Researcher: One aspartate on the target's helix meets three binder side chains at once. The target is a bacterial HicB family antitoxin from a type II toxin-antitoxin system, and the binder is a nanobody, numbered sequentially along its chain.

Target: MENKLKLTIVYTPCEEGGYTAYIKEMRGVISEGETKQEARENVLDALGLMLEVDREESELEDSTTDKISDELIILV

Starting binder: QVQLVESGGGLVQAGGSLRLSCAASGRTISTLTMGWFRQAQGKEREFVATIQPLGGKTYYTNSVKGRFTISRDDATNTVYLQMNSLKPEDTAIYYCAASELYYSGPPRRLDYWDYWGQGTQVTVSS

In silico complex, binder last:
Amino acid sequence: MENKLKLTIVYTPCEEGGYTAYIKEMRGVISEGETKQEARENVLDALGLMLEVDREESELEDSTTDKISDELIILV
Amino acid sequence: QVQLVESGGGLVQAGGSLRLSCAASGRTISTLTMGWFRQAQGKEREFVATIQPLGGKTYYTNSVKGRFTISRDDATNTVYLQMNSLKPEDTAIYYCAASELYYSGPPRRLDYWDYWGQGTQVTVSS
Repeated sequence: MENKLKLTIVYTPCEEGGYTAYIKEMRGVISEGETKQEARENVLDALGLMLEVDREESELEDSTTDKISDELIILV
Repeated sequence: QVQLVESGGGLVQAGGSLRLSCAASGRTISTLTMGWFRQAQGKEREFVATIQPLGGKTYYTNSVKGRFTISRDDATNTVYLQMNSLKPEDTAIYYCAASELYYSGPPRRLDYWDYWGQGTQVTVSS
């Protein structure tokens, strides 16, 4: 049995042209682009930004820890 | 909770340079996407430049590419806009803005920007 991760990209066409995109499952991950492909690439960039910000903020909160961590690298 | 104050505007001859500063207070901007917008008389506010936090991407509107440079100094909680080779069509009120969203791409929607400064006037004479 395989584990899988599923995210949904929602595109909204803009009246002036171009697209807004966001990730349905992740609040606040927003992109814009001139084309659907550009908006898709930008929303993946915004997801990466969210993960970097959350990582940075988590490190600031954890002054002492006995936690063990591992990295999961996902190619998209 | 974030207050933004722009400075550095003024009157300048075409071909000249100005550097705008945006001092932020209330919280650090180190994890926020920051931007510069402008509004010319009788026109809608438009994006000029944006910069992601943490060494991320910058975006520029086409009419300023190669002439304007956005930068940030998170240690002083400040964002800059270096404006070179200024043209009369760059005349506008320039606004600093910040977004709490994890934001990427050239902005089209102003409602994605949560905090705004009061603006600084830039006038470029021919």

Modeller: That is target Asp45, met by binder Gln52, Lys57 and Ser104. CDR1 and CDR2 face its acidic helix, while CDR3 pairs with the neighbouring strand. All structures and binding effects here are computed, not measured. Each trial mutates the parent, the best binder so far.

Researcher: Binder Pro53 touches target Leu49, Lys57 pairs with target Asp45, Tyr102 spans strand and helix, and Gly105 grazes the surface. Would you expect P53Y/K57I/Y102F/G105F to destabilise the complex?

Modeller: Yes, it is likely much less stable. No reliable pose emerges, so I cannot trace the loss to any one mutation.

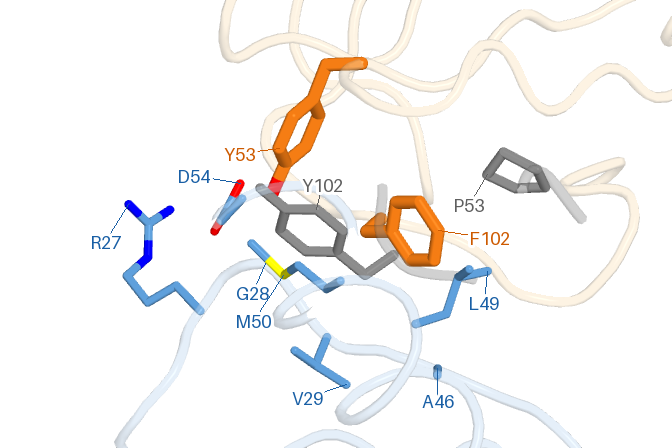
Y102F and P53Y, old side chains gray and new ones orange, with target Leu49 and Met50 in blue. Here and below, any dashes link polar atoms that lie close in one sampled model; the description keeps to bonds found in a majority of the models.

Researcher: Binder Ser104 hydrogen-bonds to the strand and target Asp45, while binder Thr33, Pro106 and Arg109 make only glancing contact. Would I regret ordering T33I/S104R/P106T/R109K?

Modeller: Probably; predicted binding gets worse. Arg104 forms a salt bridge with target Asp45, but binder Gln52 loses its hydrogen bond there. Arginine may crowd the site, though it isn't tested alone.

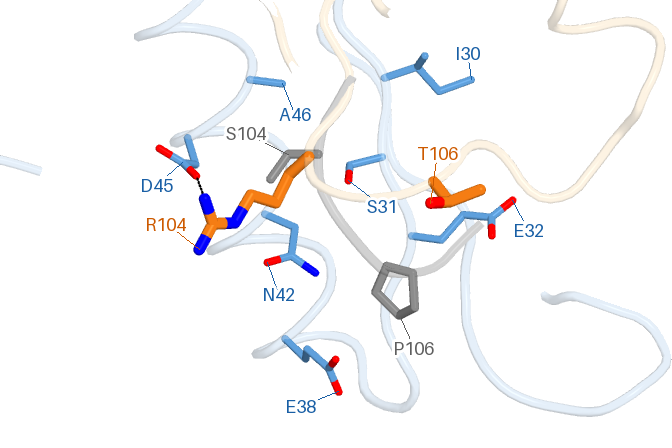
S104R and P106T with target Glu32, Asn42 and Asp45.

Researcher: Binder Tyr102 makes backbone hydrogen bonds to target Gly28 and Ile30 and lies against Met50 and Val53. Does binding go down with Y102F alone?

Modeller: Yes, it is predicted to fall. Phenylalanine keeps the same contacts, so they don't explain why the hydroxyl seems to matter.

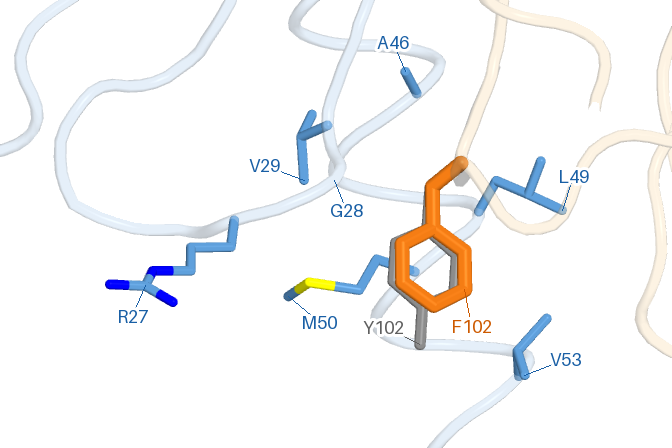
Y102F with target Gly28, Met50 and Val53.

Researcher: Binder Tyr103 and Arg108 hydrogen-bond to target Glu32, while binder Leu54 rests on the helix and Thr33 brushes it. Would T33Q/L54I/Y103N/R108K destabilise the complex?

Modeller: Yes, a large loss is expected. Asn103 bonds to target Ser31 but lacks the ring's packing, and Lys108 loses arginine's salt bridge to target Glu34. A looser hold on the strand plausibly contributes.

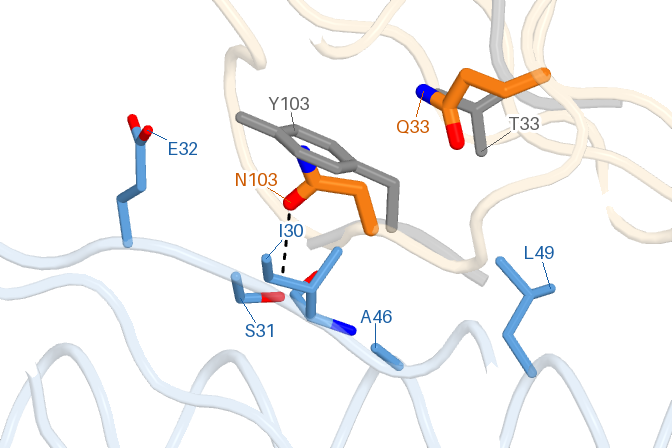
Y103N and T33Q with target Ile30, Glu32 and Leu49.

Researcher: Binder Lys57 pairs with target Asp45, and binder Tyr103 covers target Ile30 and bonds to Glu32. Is K57R/Y103F something I'd regret ordering?

Modeller: No, it improves predicted binding and becomes the parent. Arg57 keeps the salt bridge, and Phe103 lies across target Ile30, Ser31 and Glu32. The ring appears sufficient without its hydroxyl, but either mutation could supply the gain.

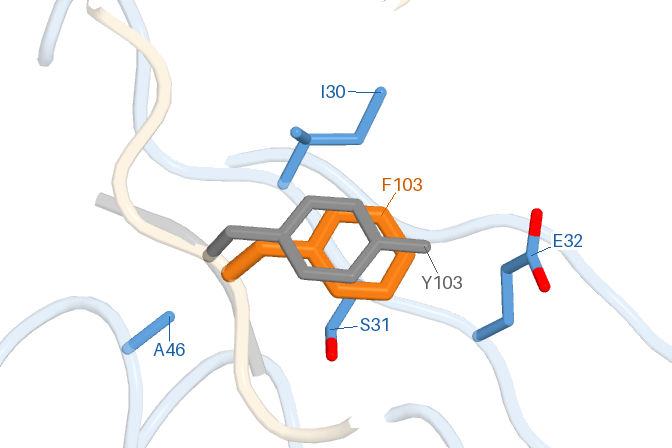
Y103F with target Ile30, Ser31 and Glu32.

Researcher: Binder Leu54 touches target Glu52, Val53 and Glu56, and binder Tyr102 lies against target Val29, Leu49, Met50 and Val53. After L54F/Y102F, does binding go down?

Modeller: Yes, predicted binding goes down. Phe54 loses contact with target Glu52, while Phe102 keeps tyrosine's contacts. Y102F is unfavorable alone in the starting binder, so it may account for the loss here, leaving the effect of L54F unclear.

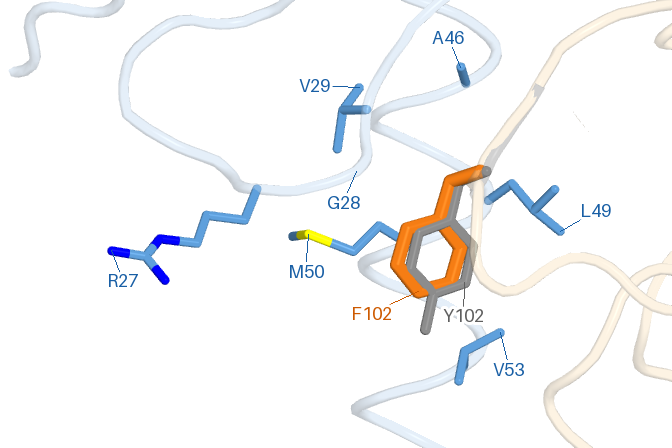
Y102F with target Val29, Leu49, Met50 and Val53.

Researcher: Binder Ser104 sits against target Asn42 and hydrogen-bonds to Asp45. Would you expect S104N to destabilise the complex?

Modeller: Yes, sharply, in the prediction. Asn104 hydrogen-bonds to both, yet binder Arg57 loses its bridge to target Asp45. I infer that even a modestly larger side chain disturbs this junction of strand and helix.

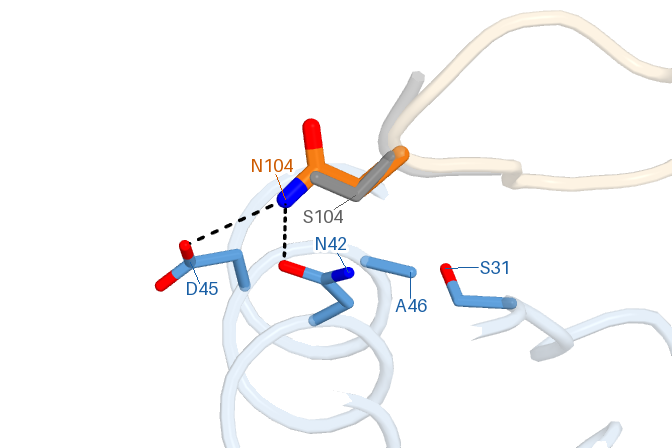
S104N with target Ser31, Asn42 and Asp45.

Researcher: Binder Gln52 touches target Leu49, and binder Leu54, Ser104 and Tyr112 meet target Val53, Asp45 and Glu32 respectively. Would Q52I/L54Y/S104D/Y112F be a regrettable order?

Modeller: Probably; computed binding is far worse, with no dependable pose. Asp104 would put negative charge beside target Asp45, one possible cause.

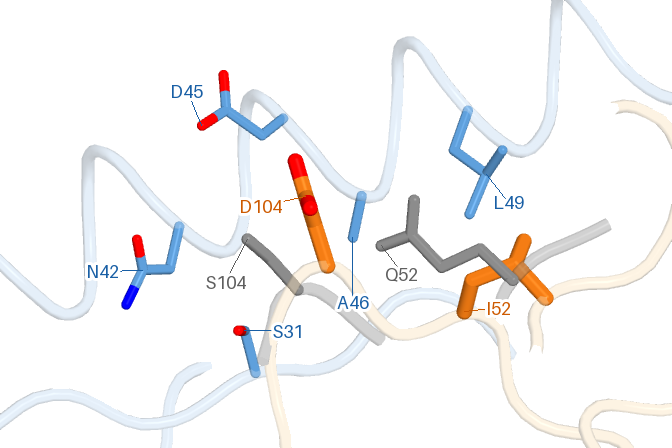
S104D and Q52I with target Asp45 and Leu49.

Researcher: Binder Tyr102 nestles against target Leu49, Met50 and Val53, and binder Ser104 bonds to target Asp45. Does Y102H/S104Y lower binding?

Modeller: Yes, predicted binding drops steeply, and the pose is uncertain. A more polar ring at 102 or extra bulk at 104 could be responsible.

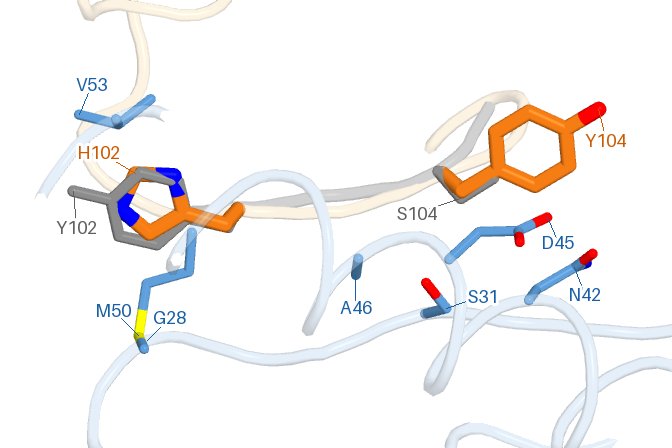
Y102H and S104Y with target Asp45, Met50 and Val53.

Researcher: Binder Thr31, Leu54 and Tyr102 all touch target Val53, and binder Ser104 touches target Asn42. Would you expect T31N/L54I/Y102F/S104Y to destabilise the complex?

Modeller: Yes, likely by a lot. Asn31 bonds to target Glu57 but leaves Val53, and Tyr104 lacks serine's bond to target Asp45. Both may add to the cost of Y102F.

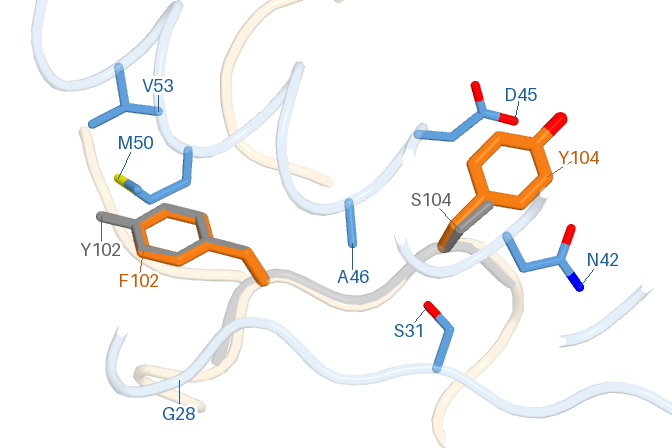
Y102F and S104Y with target Asn42, Asp45 and Met50.

Researcher: Binder Thr31 touches target Val53 and Glu57, and binder Tyr112 hydrogen-bonds to target Glu32. Would I regret ordering T31R/Y112E?

Modeller: Probably; modelled binding gets much worse. Arg31 gains salt bridges to target Asp54 and Glu57, but Glu112 sits close to target Glu32. Repulsion between those carboxylates may outweigh the new pairs.

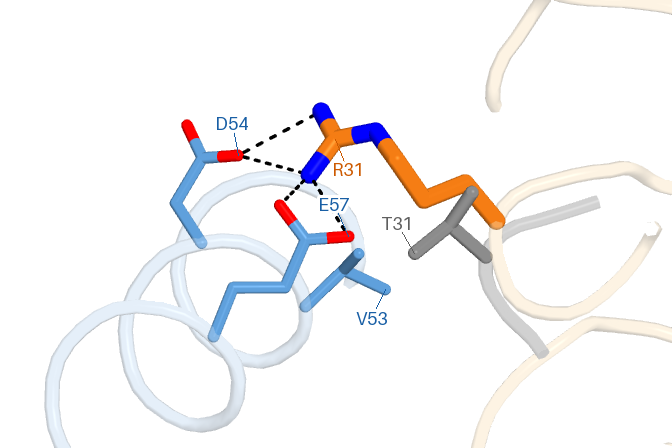
T31R with target Val53, Asp54 and Glu57.

Researcher: Binder Leu101 rests on target Gly28 and Ile30, and binder Tyr102 on the helix's hydrophobic patch. Does binding fall after L101F/Y102N?

Modeller: Yes, a large fall is predicted, without a trustworthy pose. Asparagine is probably too small and polar for that patch, though L101F may contribute.

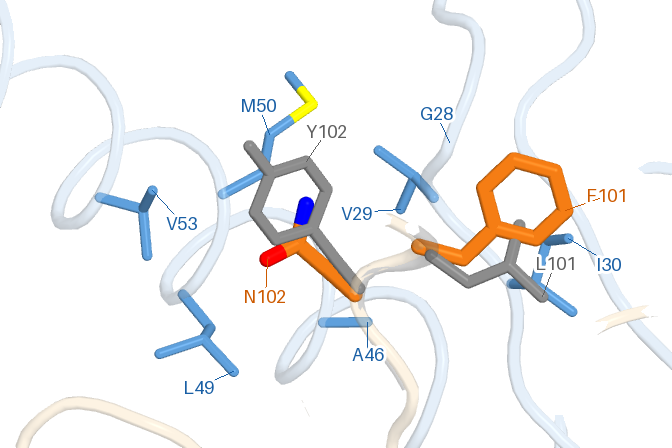
Y102N and L101F with target Gly28, Ile30 and Met50.

Researcher: Binder Gly56 has no lasting contact with the target. Would G56R destabilise the complex?

Modeller: No, the complex is likely stabilised, and G56R joins the parent. Arg56 lies over target Leu49 and forms salt bridges with Asp45 and Glu52. Its long, positively charged side chain seems to suit a hydrophobic spot flanked by acids.

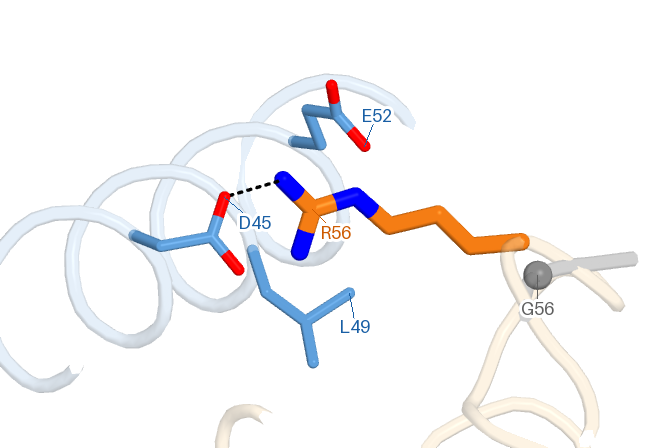
G56R with target Asp45, Leu49 and Glu52.

Researcher: Binder Tyr102 reaches from target Val29 to Val53, and binder Phe103 covers the strand. Is Y102I/F103W an order I'd regret?

Modeller: Probably; expected binding is far weaker. Ile102 keeps the backbone bonds but loses both target valines, and Trp103 leaves target Ser31. Backbone pairing apparently needs well-fitting side chains too.

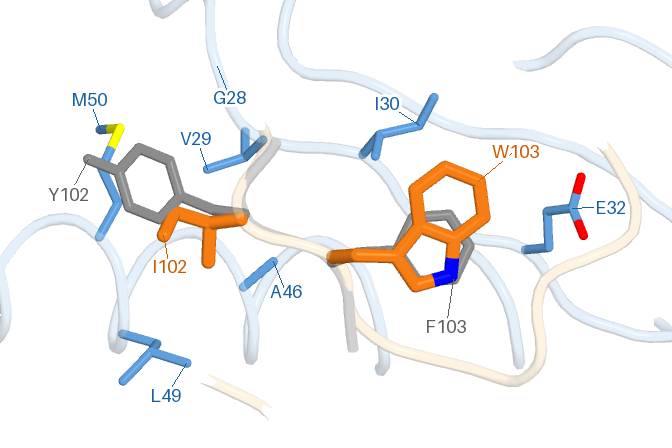
Y102I and F103W with target Val29, Ile30 and Met50.

Researcher: Binder Pro53, Leu54 and Tyr102 meet target Val53, and binder Leu101 meets target Ile30. Does binding go down with P53N/L54S/L101P/Y102N?

Modeller: Yes, far down in the prediction, with no settled pose. Hydrophobic side chains are stripped away, and proline might distort the backbone beside the strand.

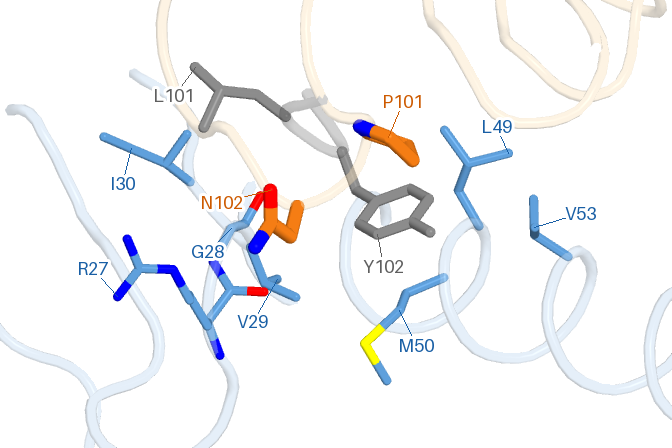
Y102N and L101P, laid onto the parent's pose, with target Gly28, Ile30 and Met50.

Researcher: Binder Arg57 pairs with target Asp45, and binder Phe103 spans target Ile30 to Glu32. Would R57Y/F103V destabilise the complex?

Modeller: Yes, it is likely greatly destabilised. The pose is unresolved, but losing the charge and losing the broad ring are both plausible causes.

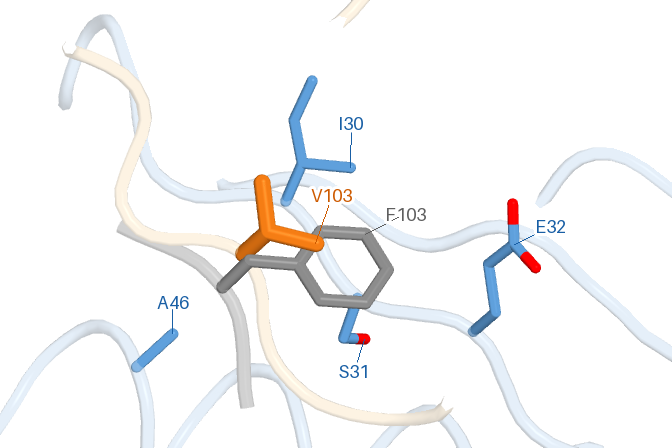
F103V with target Ile30, Ser31 and Glu32.

Researcher: Binder Leu54 leans on target Glu52, Val53 and Glu56. Would I regret ordering L54K?

Modeller: Not really; predicted binding is about the same, so the parent stays. Lys54 pairs with target Glu57, while binder Arg56 trades its bridge to target Asp45 for one to Glu56. Gains and losses may cancel.

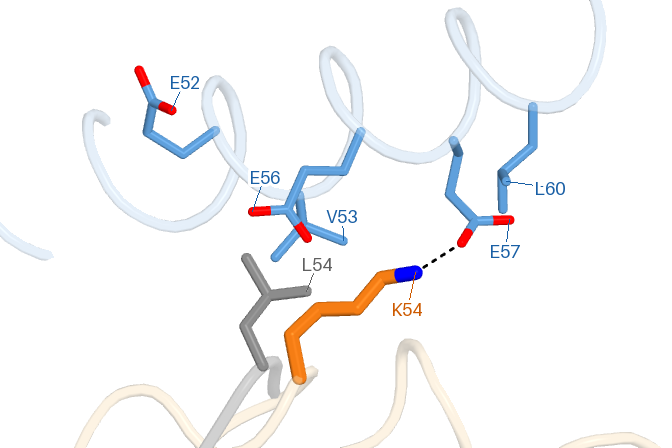
L54K with target Val53, Glu56 and Glu57.

Researcher: Binder Phe103 lies along target Ile30, Ser31 and Glu32. Does F103K reduce binding?

Modeller: Yes, computed binding goes down. Lys103 forms a salt bridge with target Glu32, which apparently cannot replace the ring's packing.

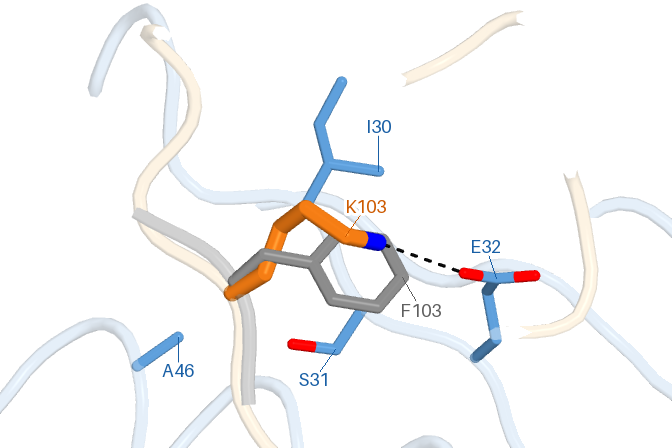
F103K with target Ile30, Ser31 and Glu32.

Researcher: Binder Ser30 skims target Glu57, binder Leu54 rests on the helix, and Pro107 and Trp113 have no consistent target contact. Would S30R/L54K/P107M/W113Y destabilise the complex?

Modeller: No, it is likely stabilised, and all four are kept. Arg30 pairs with target Glu57 and touches Leu60, and Lys54 pairs with target Glu56 and Glu57. Binder Met107 and Tyr113 stay off the interface. Since L54K alone changes little, S30R is a plausible contributor, but it isn't isolated.

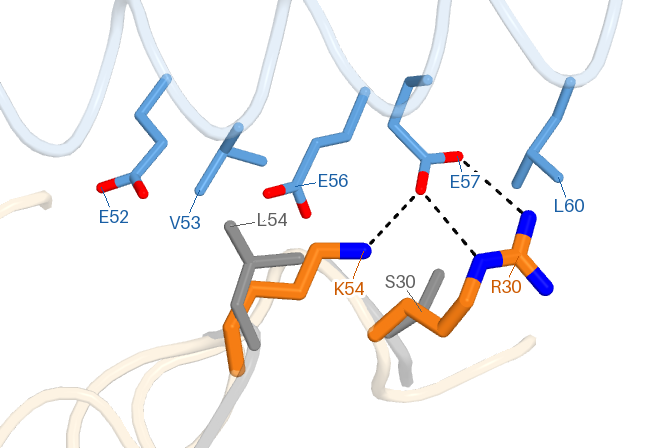
L54K and S30R with target Glu56, Glu57 and Leu60.

Researcher: Which design is best overall?

Modeller: The one carrying S30R/L54K/G56R/K57R/Y103F/P107M/W113Y. It is predicted to bind far better than the start, with a confidently modelled interface.

Final binder: QVQLVESGGGLVQAGGSLRLSCAASGRTIRTLTMGWFRQAQGKEREFVATIQPKGRRTYYTNSVKGRFTISRDDATNTVYLQMNSLKPEDTAIYYCAASELYFSGPMRRLDYYDYWGQGTQVTVSS

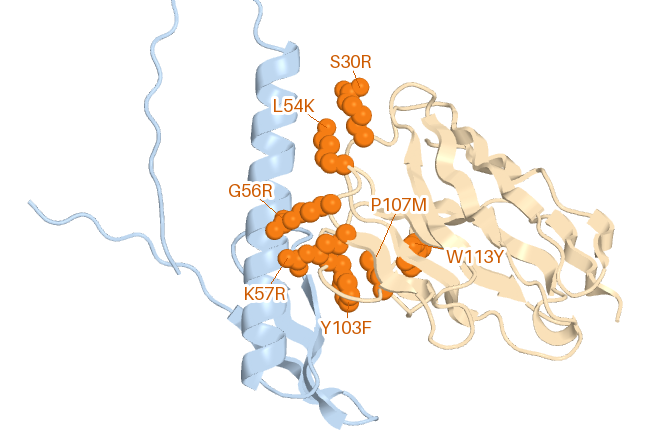
The final complex, target pale blue and binder pale orange, with side chains that differ from the start as orange spheres.

Researcher: What does this target want from a binder?

Modeller: The predictions favor a closely fitted CDR3: tyrosine at 102 against target Leu49, Met50 and Val53, phenylalanine at 103 over the strand, and a small serine at 104 bonding to target Asp45. Binder Leu101 and Tyr112 flank this core. Along the helix they favor positive side chains facing target Asp45, Glu52, Glu56 and Glu57. The evidence is clearest for binder Arg56, while Arg30, Lys54 and Arg57 appear in gains only alongside other mutations. They argue against replacing binder Tyr102, enlarging Ser104 or removing the ring at 103, and, less directly, against placing acids beside target Glu32 or Asp45.